# Nanobody design against the FKBP domain of FkpA

The target is the FKBP-type domain of the peptidyl-prolyl cis-trans isomerase FkpA from Buchnera aphidicola subsp. Schizaphis graminum.

Target sequence: NAEITVHYKGSLINGTEFDSSYKRGKPITLMLKDVILGWQEGLKYIKKGGKIKLIIPPNLGYGSNRINEIPANSILIFDIELLDIKNI

Starting nanobody, numbered sequentially along the chain: DVQLVESGGGLVQAGGSLRVSCAASGRTSSIKAMGWFRQAPGKEREFVAAIIWSSDDTYYADSVKGRFTISRDSAKNTVYLQMNSLKPEDTAVYYCAAATIFIAFILDRESRYQYWGQGTQVTVSS

This is the structural model for those sequences.
């Protein structure tokens, strides 16, 4: 089990930004097992201090669920900065 | 399904303190985050505070920062809102909410929460 602390931006393929920790002014801390599958797979490729851009197909994101301004079956683009990671 | 029951509301004088509680039951292992929202008469329901269940990371609306503290008791599947330095404008029905689909990023929106309690009235007199 890993606990991660990240800054991130999420956008749709058309460029619409649906979420940003930078706009909230605070990174988020959460367990890796609780994030969408695309994050779980993608974050394996970076270490603390690293950055990655993930292009996440719907089946590794929110699938056919509409989530606020994110339409069903959306491809998600996340820019993620891994600020900390702890195994627990 | 998750069921949420708030308690602890009441009448309190300005400057006073009150703690409200929200007990979760049912499929509580699916909870990823819990939050508090409030609705004053004639106003839209607004975000107050949220806590991420696994990490205890907390989030607050600007209007309550420094006065309110959200916390939880993992053994009891209960979330608390400690409200200090209460003001008349804090008068509202306070609702507990739970998110079981972790969309990690926008905890201050009602649409992130799938389950809601019935609300508990907090009235702050001047």
């Amino acid at each position: 089990n890993a606990e991660i602390t990240v800054h991130y931006k999420g956008s749709l393929i058309n460029g619409t930004e649906f979420d940003s920790s930078y706009k909230r002014g605070k990174p988020i801390t959460l367990m890796l097992k609780d994030v969408i599958l695309g994050w779980q797979e993608g974050l394996k490729y970076i270490k603390k201090g690293g950055k990655i851009k993930l292009i996440i197909p719907p089946n590794l994101g929110y699938g056919s669920n509409r989530i606020n301004e994110i339409p069903a079956n959306s491809i998600l683009i996340f820019d993620i900065e891994l600020l900390d990671i702890k195994n627990i | 399904d998750v069921q949420l029951v708030e308690s602890g509301g009441g009448l309190v004088q300005a400057g006073g303190s009150l703690r409200v509680s929200c007990a979760a039951s049912g499929r509580t292992s699916s909870i990823k985050a819990m939050g508090w929202f409030r609705q004053a008469p004639g106003k839209e329901r607004e975000f107050v505070a949220a806590i991420i269940w696994s990490s205890d990371d907390t989030y607050y609306a600007d209007s309550v920062k420094g006065r309110f503290t959200i916390s939880r008791d993992s053994a009891k599947n209960t979330v608390y809102l400690q409200m200090n330095s209460l003001k008349p404008e804090d008068t509202a029905v306070y609702y507990c909410a739970a998110a079981t689909i972790f969309i990690a990023f926008i905890l201050d929106r009602e649409s992130r929460y799938q389950y809601w309690g019935q609300g508990t009235q907090v009235t702050v007199s001047s």

All structures and shifts in binding described here come from computation, and none has been measured.

## The binder's CDR2 and CDR3 loops

The first mutant changes aspartate 57 to arginine in CDR2 and isoleucine 106 to glutamate in CDR3, and it underperforms in silico. Neither it nor the starting design settles into a reliable binding position, so contacts cannot explain the difference. The starting design remains the template.

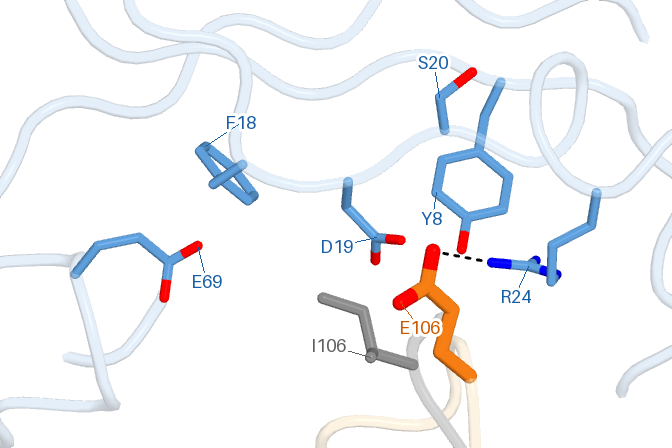
Binder isoleucine 106 to glutamate near target Phe18, Asp19, Arg24 and Glu69, with the old side chain gray, the new one orange and target residues blue. Dashes in these pictures mark polar contacts in a single prediction; the description keeps to bonds found in a majority of the models.

Changing phenylalanine 102 to tyrosine in CDR3 is predicted to improve binding. A defined complex now emerges, with binder Tyr102 lying against target Asp34, Val35 and Ile36. The added hydroxyl may suit a patch that is part charged and part hydrophobic, though it makes no evident hydrogen bond. This mutant becomes the template.

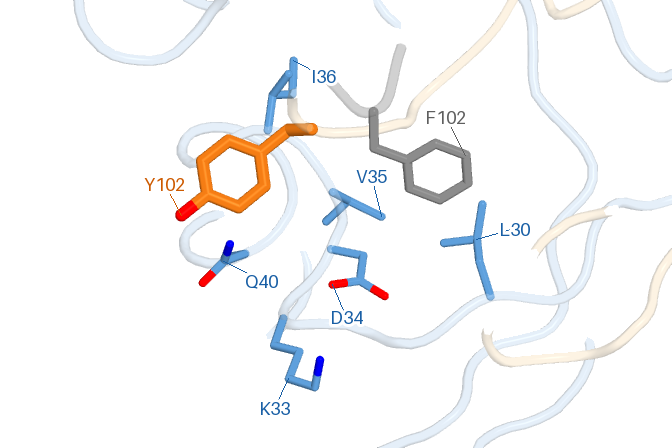
Binder phenylalanine 102 to tyrosine beside target Asp34, Val35 and Ile36.

The next mutant combines serine 55 to asparagine, tyrosine 59 to glutamine and phenylalanine 105 to tyrosine, and the predicted effect is strongly negative. In the template, Ser55 hydrogen-bonds to the backbone of target Thr29, Tyr59 covers target Arg24, Lys26 and Ile28, and Phe105 sits among target Asp19, Tyr62, Ile67 and Ile70. The mutant has no dependable placement, and any of the changes could be responsible.

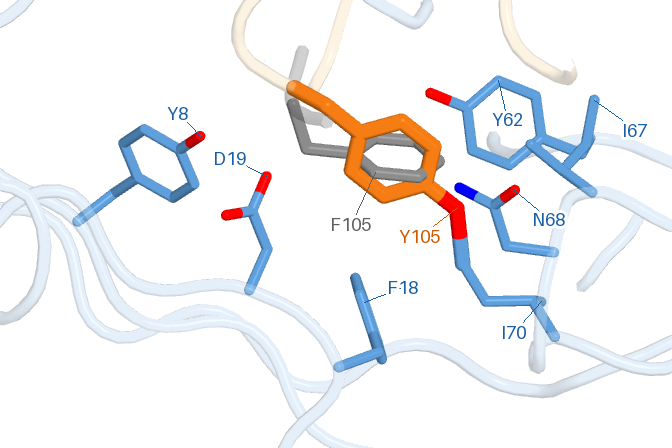
Binder phenylalanine 105 to tyrosine among target Asp19, Tyr62, Ile67 and Ile70.

Serine 55 to phenylalanine, aspartate 57 to glutamine and isoleucine 103 to threonine are together heavily disfavored by the calculation. The template's Asp57 forms a salt bridge with target Lys26 and, like Ser55, bonds to the backbone of target Thr29, while its Ile103 rests on target Leu30. The changes remove a hydroxyl, a charge and some hydrophobic surface at once, and the complex is no longer well defined.

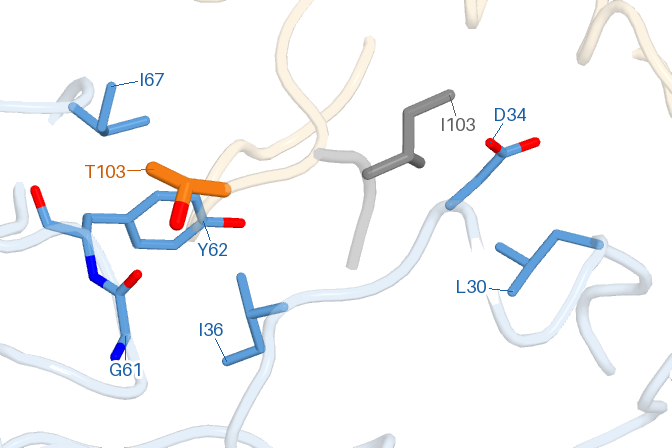
Binder isoleucine 103 to threonine, overlaid on the template's pose, near target Leu30, Asp34 and Ile36.

A CDR3 mutant with tyrosine 102 to serine, phenylalanine 105 to leucine and serine 111 to arginine is predicted to impair binding. Binder Ser102 still meets target Val35 and Ile36 but no longer reaches Asp34, and binder Leu105 keeps only target Asp19 of the ring's former partners. Binder Arg111 lies on target Asn68, close to the positive charge of target Arg66. Lost surface and repulsion may both contribute.

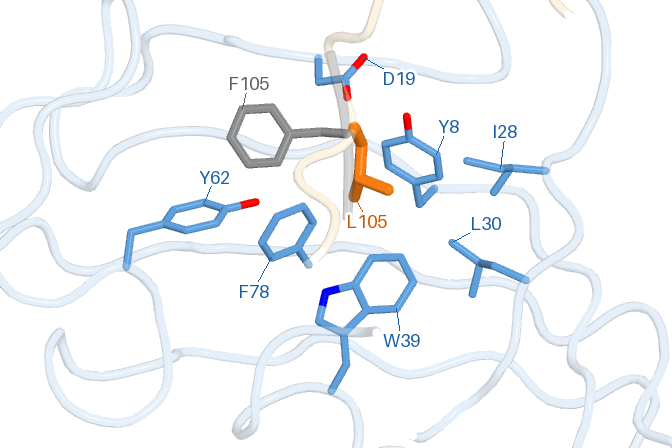
Binder phenylalanine 105 to leucine with target Tyr8, Asp19, Trp39 and Tyr62.

## The target's Thr29 strand and aromatic pocket

Serine 55 to glycine, alone, underperforms badly in silico. Binder Ser55 both touches target Thr29 and bonds to its backbone, whereas the glycine mutant cannot be placed with any certainty. A small hydroxyl probably fastens CDR2 to this target strand, and glycine may also make the loop more flexible.

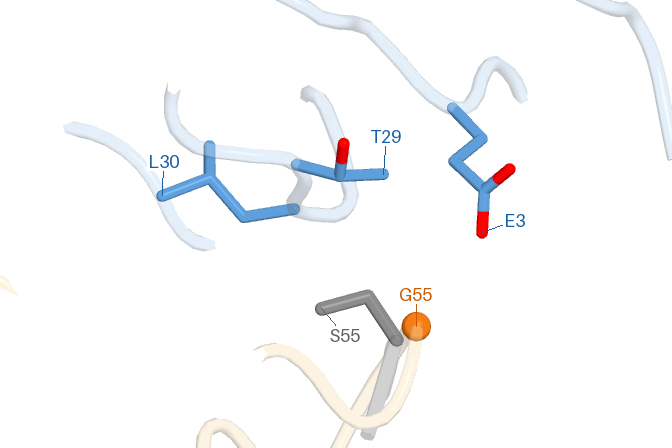
Binder serine 55 to glycine, overlaid on the template's pose, beside target Thr29 and Leu30.

For alanine 104 to tryptophan, the predicted effect is large and negative. The binder's alanine nestles against target Ile36 and Trp39 in a pocket lined with aromatic rings. With tryptophan no convincing complex forms, which suggests that the indole is too bulky despite its matching hydrophobic character.

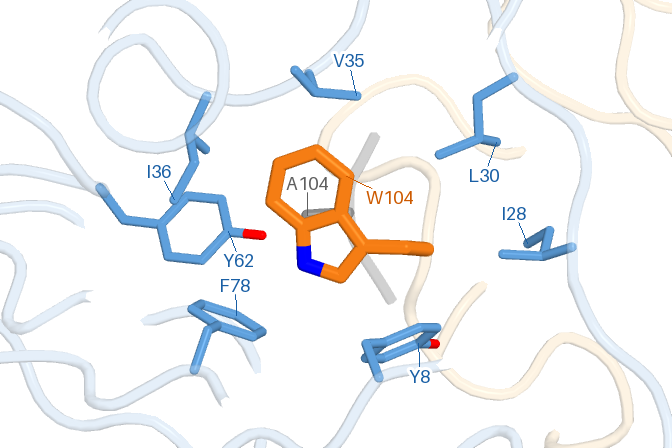
Binder alanine 104 to tryptophan among target Tyr8, Ile36, Tyr62 and Phe78.

The calculation disfavors a mutant carrying lysine 32 to tyrosine, tyrosine 102 to valine and arginine 112 to threonine. The template's Lys32, in CDR1, forms a salt bridge with target Asp34, which its Tyr102 also covers, while its Arg112 only grazes target Ile67. The mutant's placement is uncertain. Weakening the hold on Asp34 from both sides is a plausible cause.

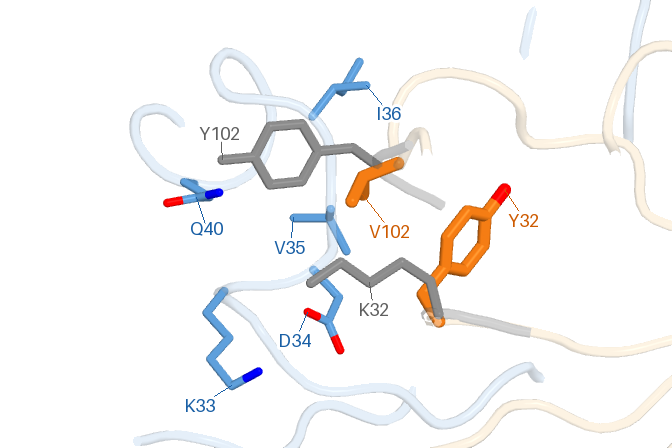
Binder tyrosine 102 to valine and lysine 32 to tyrosine, overlaid on the template's pose, around target Asp34, Val35 and Ile36.

Serine 55 to arginine, aspartate 57 to glutamate and tyrosine 102 to leucine are predicted to impair binding severely. Again no stable arrangement is found. Glutamate keeps the charge that pairs with target Lys26, but both CDR2 side chains grow where short ones had reached the backbone of target Thr29. Binder Leu102 also lacks a polar group to present near target Asp34, so the cause cannot be narrowed down.

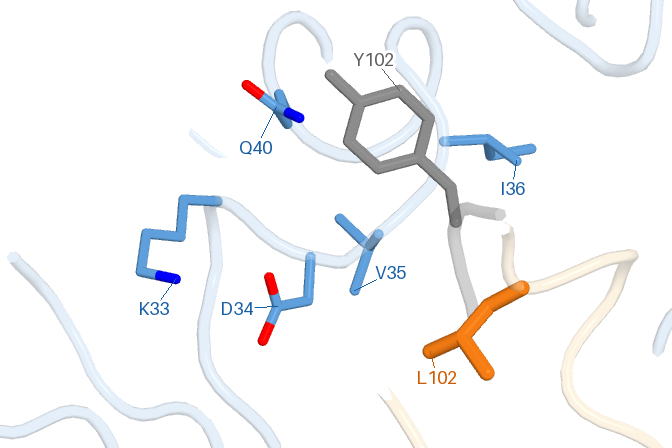
Binder tyrosine 102 to leucine, overlaid on the template's pose, beside target Asp34, Val35 and Ile36.

The single change of serine 54 to phenylalanine is strongly disfavored by the calculation. Binder Ser54 lies on target Met31 and hydrogen-bonds to its backbone, and the mutant has no trustworthy binding position. The ring cannot make that bond and probably crowds a spot better suited to a compact polar residue.

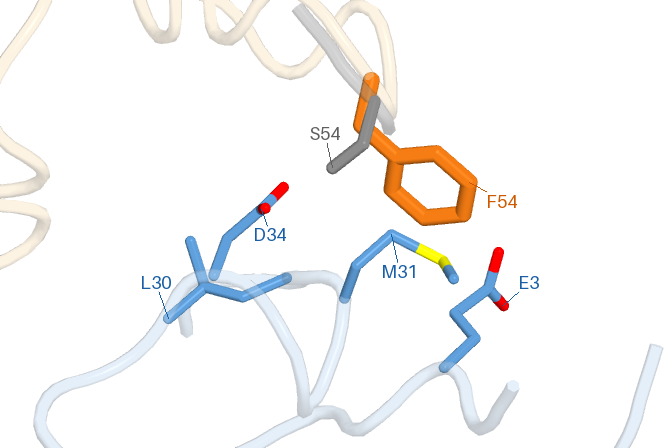
Binder serine 54 to phenylalanine near target Leu30, Met31 and Asp34.

Alanine 104 to methionine underperforms in silico. Binder Met104 keeps alanine's contacts with target Ile36 and Trp39, reaches Tyr62 and Phe78, and bonds through its backbone to Tyr8. Binder Ile101 also settles onto target Ile67. These added contacts do not explain the result, though confining a long, flexible side chain may carry a cost.

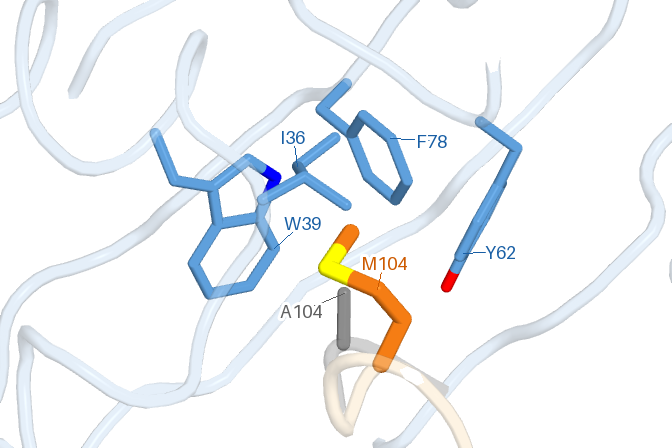
Binder alanine 104 to methionine among target Ile36, Trp39, Tyr62 and Phe78.

## The pocket and its rim

Changing isoleucine 101 to leucine and tyrosine 102 to arginine is predicted to improve binding greatly. Where binder Ile101 only brushed target Ile67, Leu101 lies against target Tyr62 and Asn65. Binder Arg102 keeps tyrosine's coverage of target Asp34 through Ile36, extends to Leu37 and bonds through its backbone to Tyr62. Binder Ser111 also closes on target Ile67. Arginine's long stem and polar tip appear to fit this rim, but the changes are not tested separately. Both enter the template.

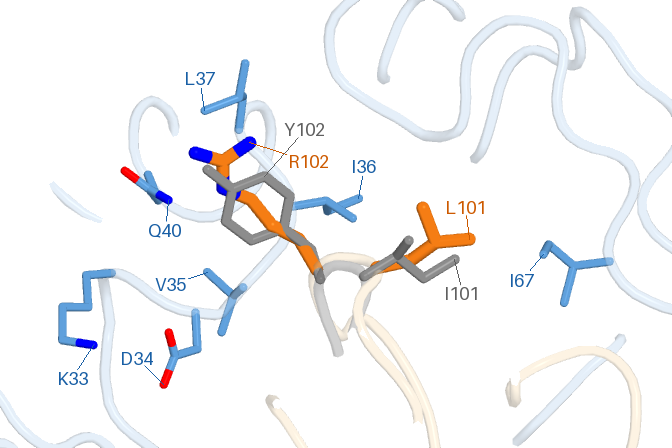
Binder tyrosine 102 to arginine and isoleucine 101 to leucine, with target Asp34 through Leu37 and Ile67.

Tyrosine 59 to phenylalanine, alanine 104 to proline and serine 111 to threonine leave predicted binding about the same. Binder Phe59 covers target Lys26 and Ile28 just as tyrosine does. Binder Pro104 meets target Tyr8, Trp39 and Phe78, giving up alanine's packing against Ile36 and Tyr62, and binder Thr111 retains only a hydrogen bond to target Asn68. Binder Arg102 gains a bond to the backbone of target Val35, while Ser54 loses its bond to target Met31. Gains and losses may cancel, and the template stands.

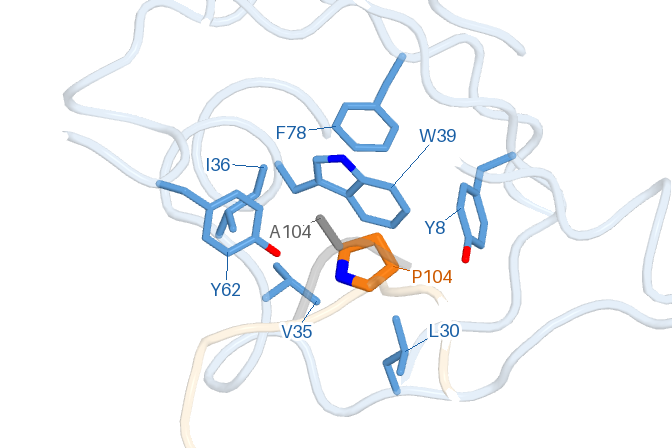
Binder alanine 104 to proline among target Tyr8, Trp39, Tyr62 and Phe78.

With alanine 104 to proline alone, the predicted effect is negative. The proline makes the same pocket contacts and keeps alanine's backbone bond to target Tyr62. Elsewhere, binder Ser54 again loses its bond to target Met31, Leu101 moves from target Tyr62 to Ile67, and Arg102 leaves target Leu37. The rigid ring may reseat the binder at these neighbors' expense, a cost apparently offset by the other changes in the previous mutant.

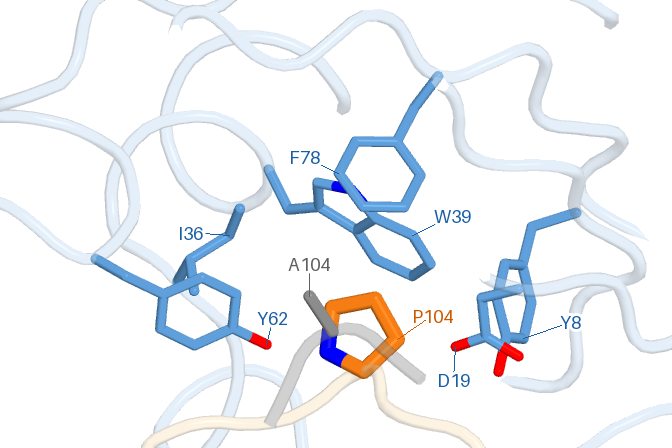
Binder alanine 104 to proline with target Tyr8, Ile36, Trp39 and Phe78.

A mutant joining serine 54 to asparagine, tyrosine 59 to phenylalanine and alanine 104 to proline outperforms the template in silico. Binder Phe59 and Pro104 sit as they did when last paired, Leu101 again moves to target Ile67, and Arg102 bonds to the backbone of target Val35. Binder Asn54 stays on target Met31 and trades serine's backbone bond for a hydrogen bond to target Asp34. That may compensate for the proline's cost, although asparagine is never tested alone. All three changes are carried forward.

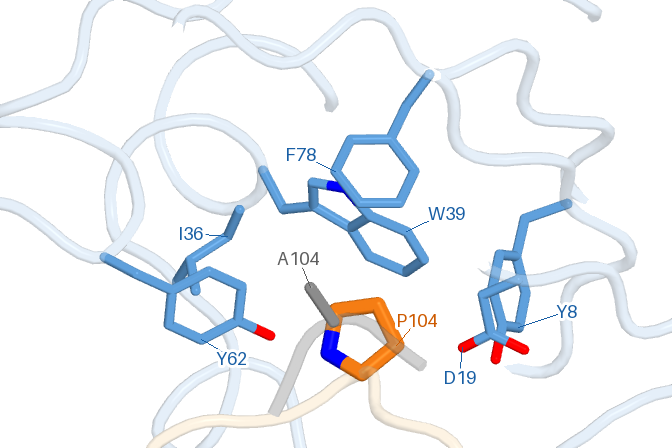
Binder alanine 104 to proline surrounded by target Tyr8, Asp19, Trp39 and Phe78.

The calculation favors aspartate 56 to glycine, isoleucine 103 to proline and isoleucine 106 to glutamate, made together. Binder position 56 has no lasting target contact in either form. Binder Pro103 lacks an amide hydrogen and loses the backbone bond to target Asp34, but keeps the one to Ile36 and now lies across Leu30, Asp34 and Val35. Binder Arg102 picks up a bond to the Asp34 backbone, and Ser55 reaches target Leu30.

Binder Glu106 stays against target Asp19, placing its charge near that acid and target Glu69, so it may be merely tolerated. Adjacent prolines could hold CDR3 in its bound shape, but no change can be credited individually. This mutant becomes the template.

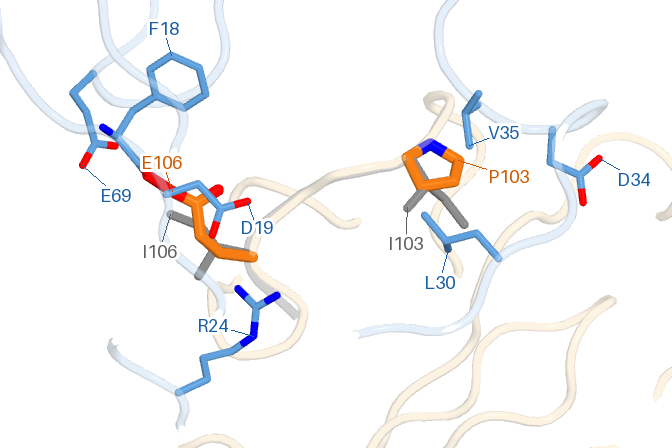
Binder isoleucine 103 to proline and isoleucine 106 to glutamate, with target Asp19, Leu30, Asp34, Val35 and Glu69.

Leucine 101 to glycine with proline 104 to valine is predicted to impair binding sharply. Binder Gly101 loses leucine's contact with target Ile67. Binder Val104 only skims target Ile28 and Leu30, leaving the aromatic pocket and the backbone bond to Tyr62. Binder Arg102 and Pro103 lose contacts with target Asp34 as well. Both changes remove conformational restraint, which may unseat the tip of CDR3.

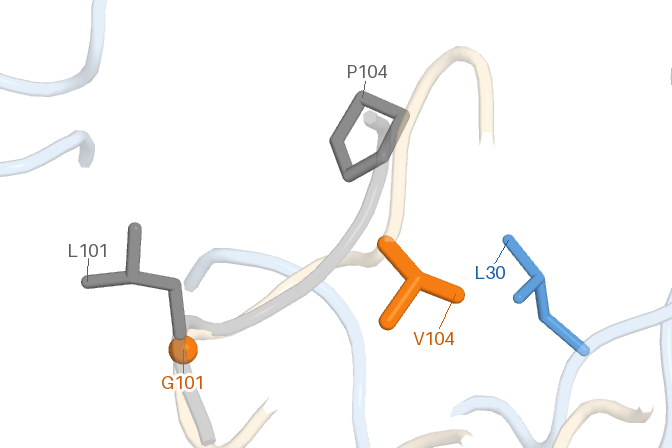
Binder proline 104 to valine and leucine 101 to glycine near target Leu30, with the old binder overlaid on the new pose.

Aspartate 57 to threonine, phenylalanine 59 to tyrosine and arginine 102 to leucine give a strongly negative predicted effect. The binder shifts on the target. Its Thr57 bonds to target Asp34 in place of aspartate's links to Lys26 and Thr29, and its Tyr59 slips off target Lys26 and Ile28. Leucine cannot reproduce arginine's bonds to the backbone of target Lys33 through Val35, and binder Lys32 loses its salt bridge to Asp34. Since earlier templates accommodate Tyr59, the other changes are likelier causes.

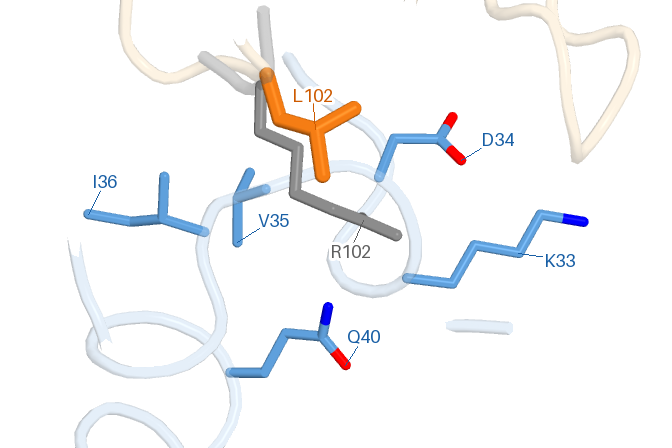
Binder arginine 102 to leucine beside target Lys33, Asp34, Val35 and Ile36.

## The whole interface

The best design is the template that introduced Pro103. It differs from the start by Asn54, Gly56, Phe59, Leu101, Arg102, Pro103, Pro104 and Glu106. It is predicted to bind far better than the start, with a confidently modelled interface.

Its sequence: DVQLVESGGGLVQAGGSLRVSCAASGRTSSIKAMGWFRQAPGKEREFVAAIIWNSGDTFYADSVKGRFTISRDSAKNTVYLQMNSLKPEDTAVYYCAAATLRPPFELDRESRYQYWGQGTQVTVSS

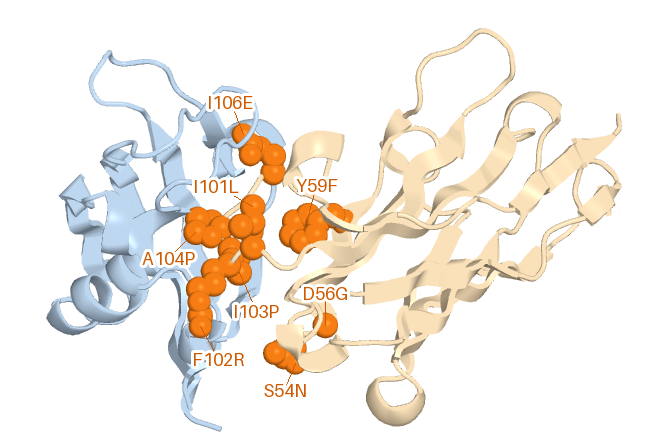
The whole final complex, with the target pale blue, the binder pale orange and side chains that differ from the start as orange spheres.

In the target pocket of Tyr8, Ile36, Trp39 and Phe78, the predictions favor a compact residue at binder position 104, with a backbone bond to target Tyr62. Alanine serves, and proline is favored only alongside other changes. At the rim, they favor Arg102 bonding to the backbone of target Lys33 through Val35, flanked by Pro103 on target Leu30 and Leu101 on target Ile67. Target Asp34 is served by binder Lys32 and Asn54.

Along the target strand, the predictions favor short polar side chains: binder Ser55 and Asp57 for the Thr29 backbone, with Asp57 also pairing with Lys26. An aromatic ring at binder position 59 covers target Lys26 and Ile28. At the periphery, binder Arg109 pairs with target Glu69.

The clearest changes to avoid, each disfavored on its own, are phenylalanine at binder position 54, glycine at 55, and tryptophan or methionine at 104. Mutants that replace Asp57, or put serine, valine or leucine at 102, also underperform in silico, though always in combination with other changes.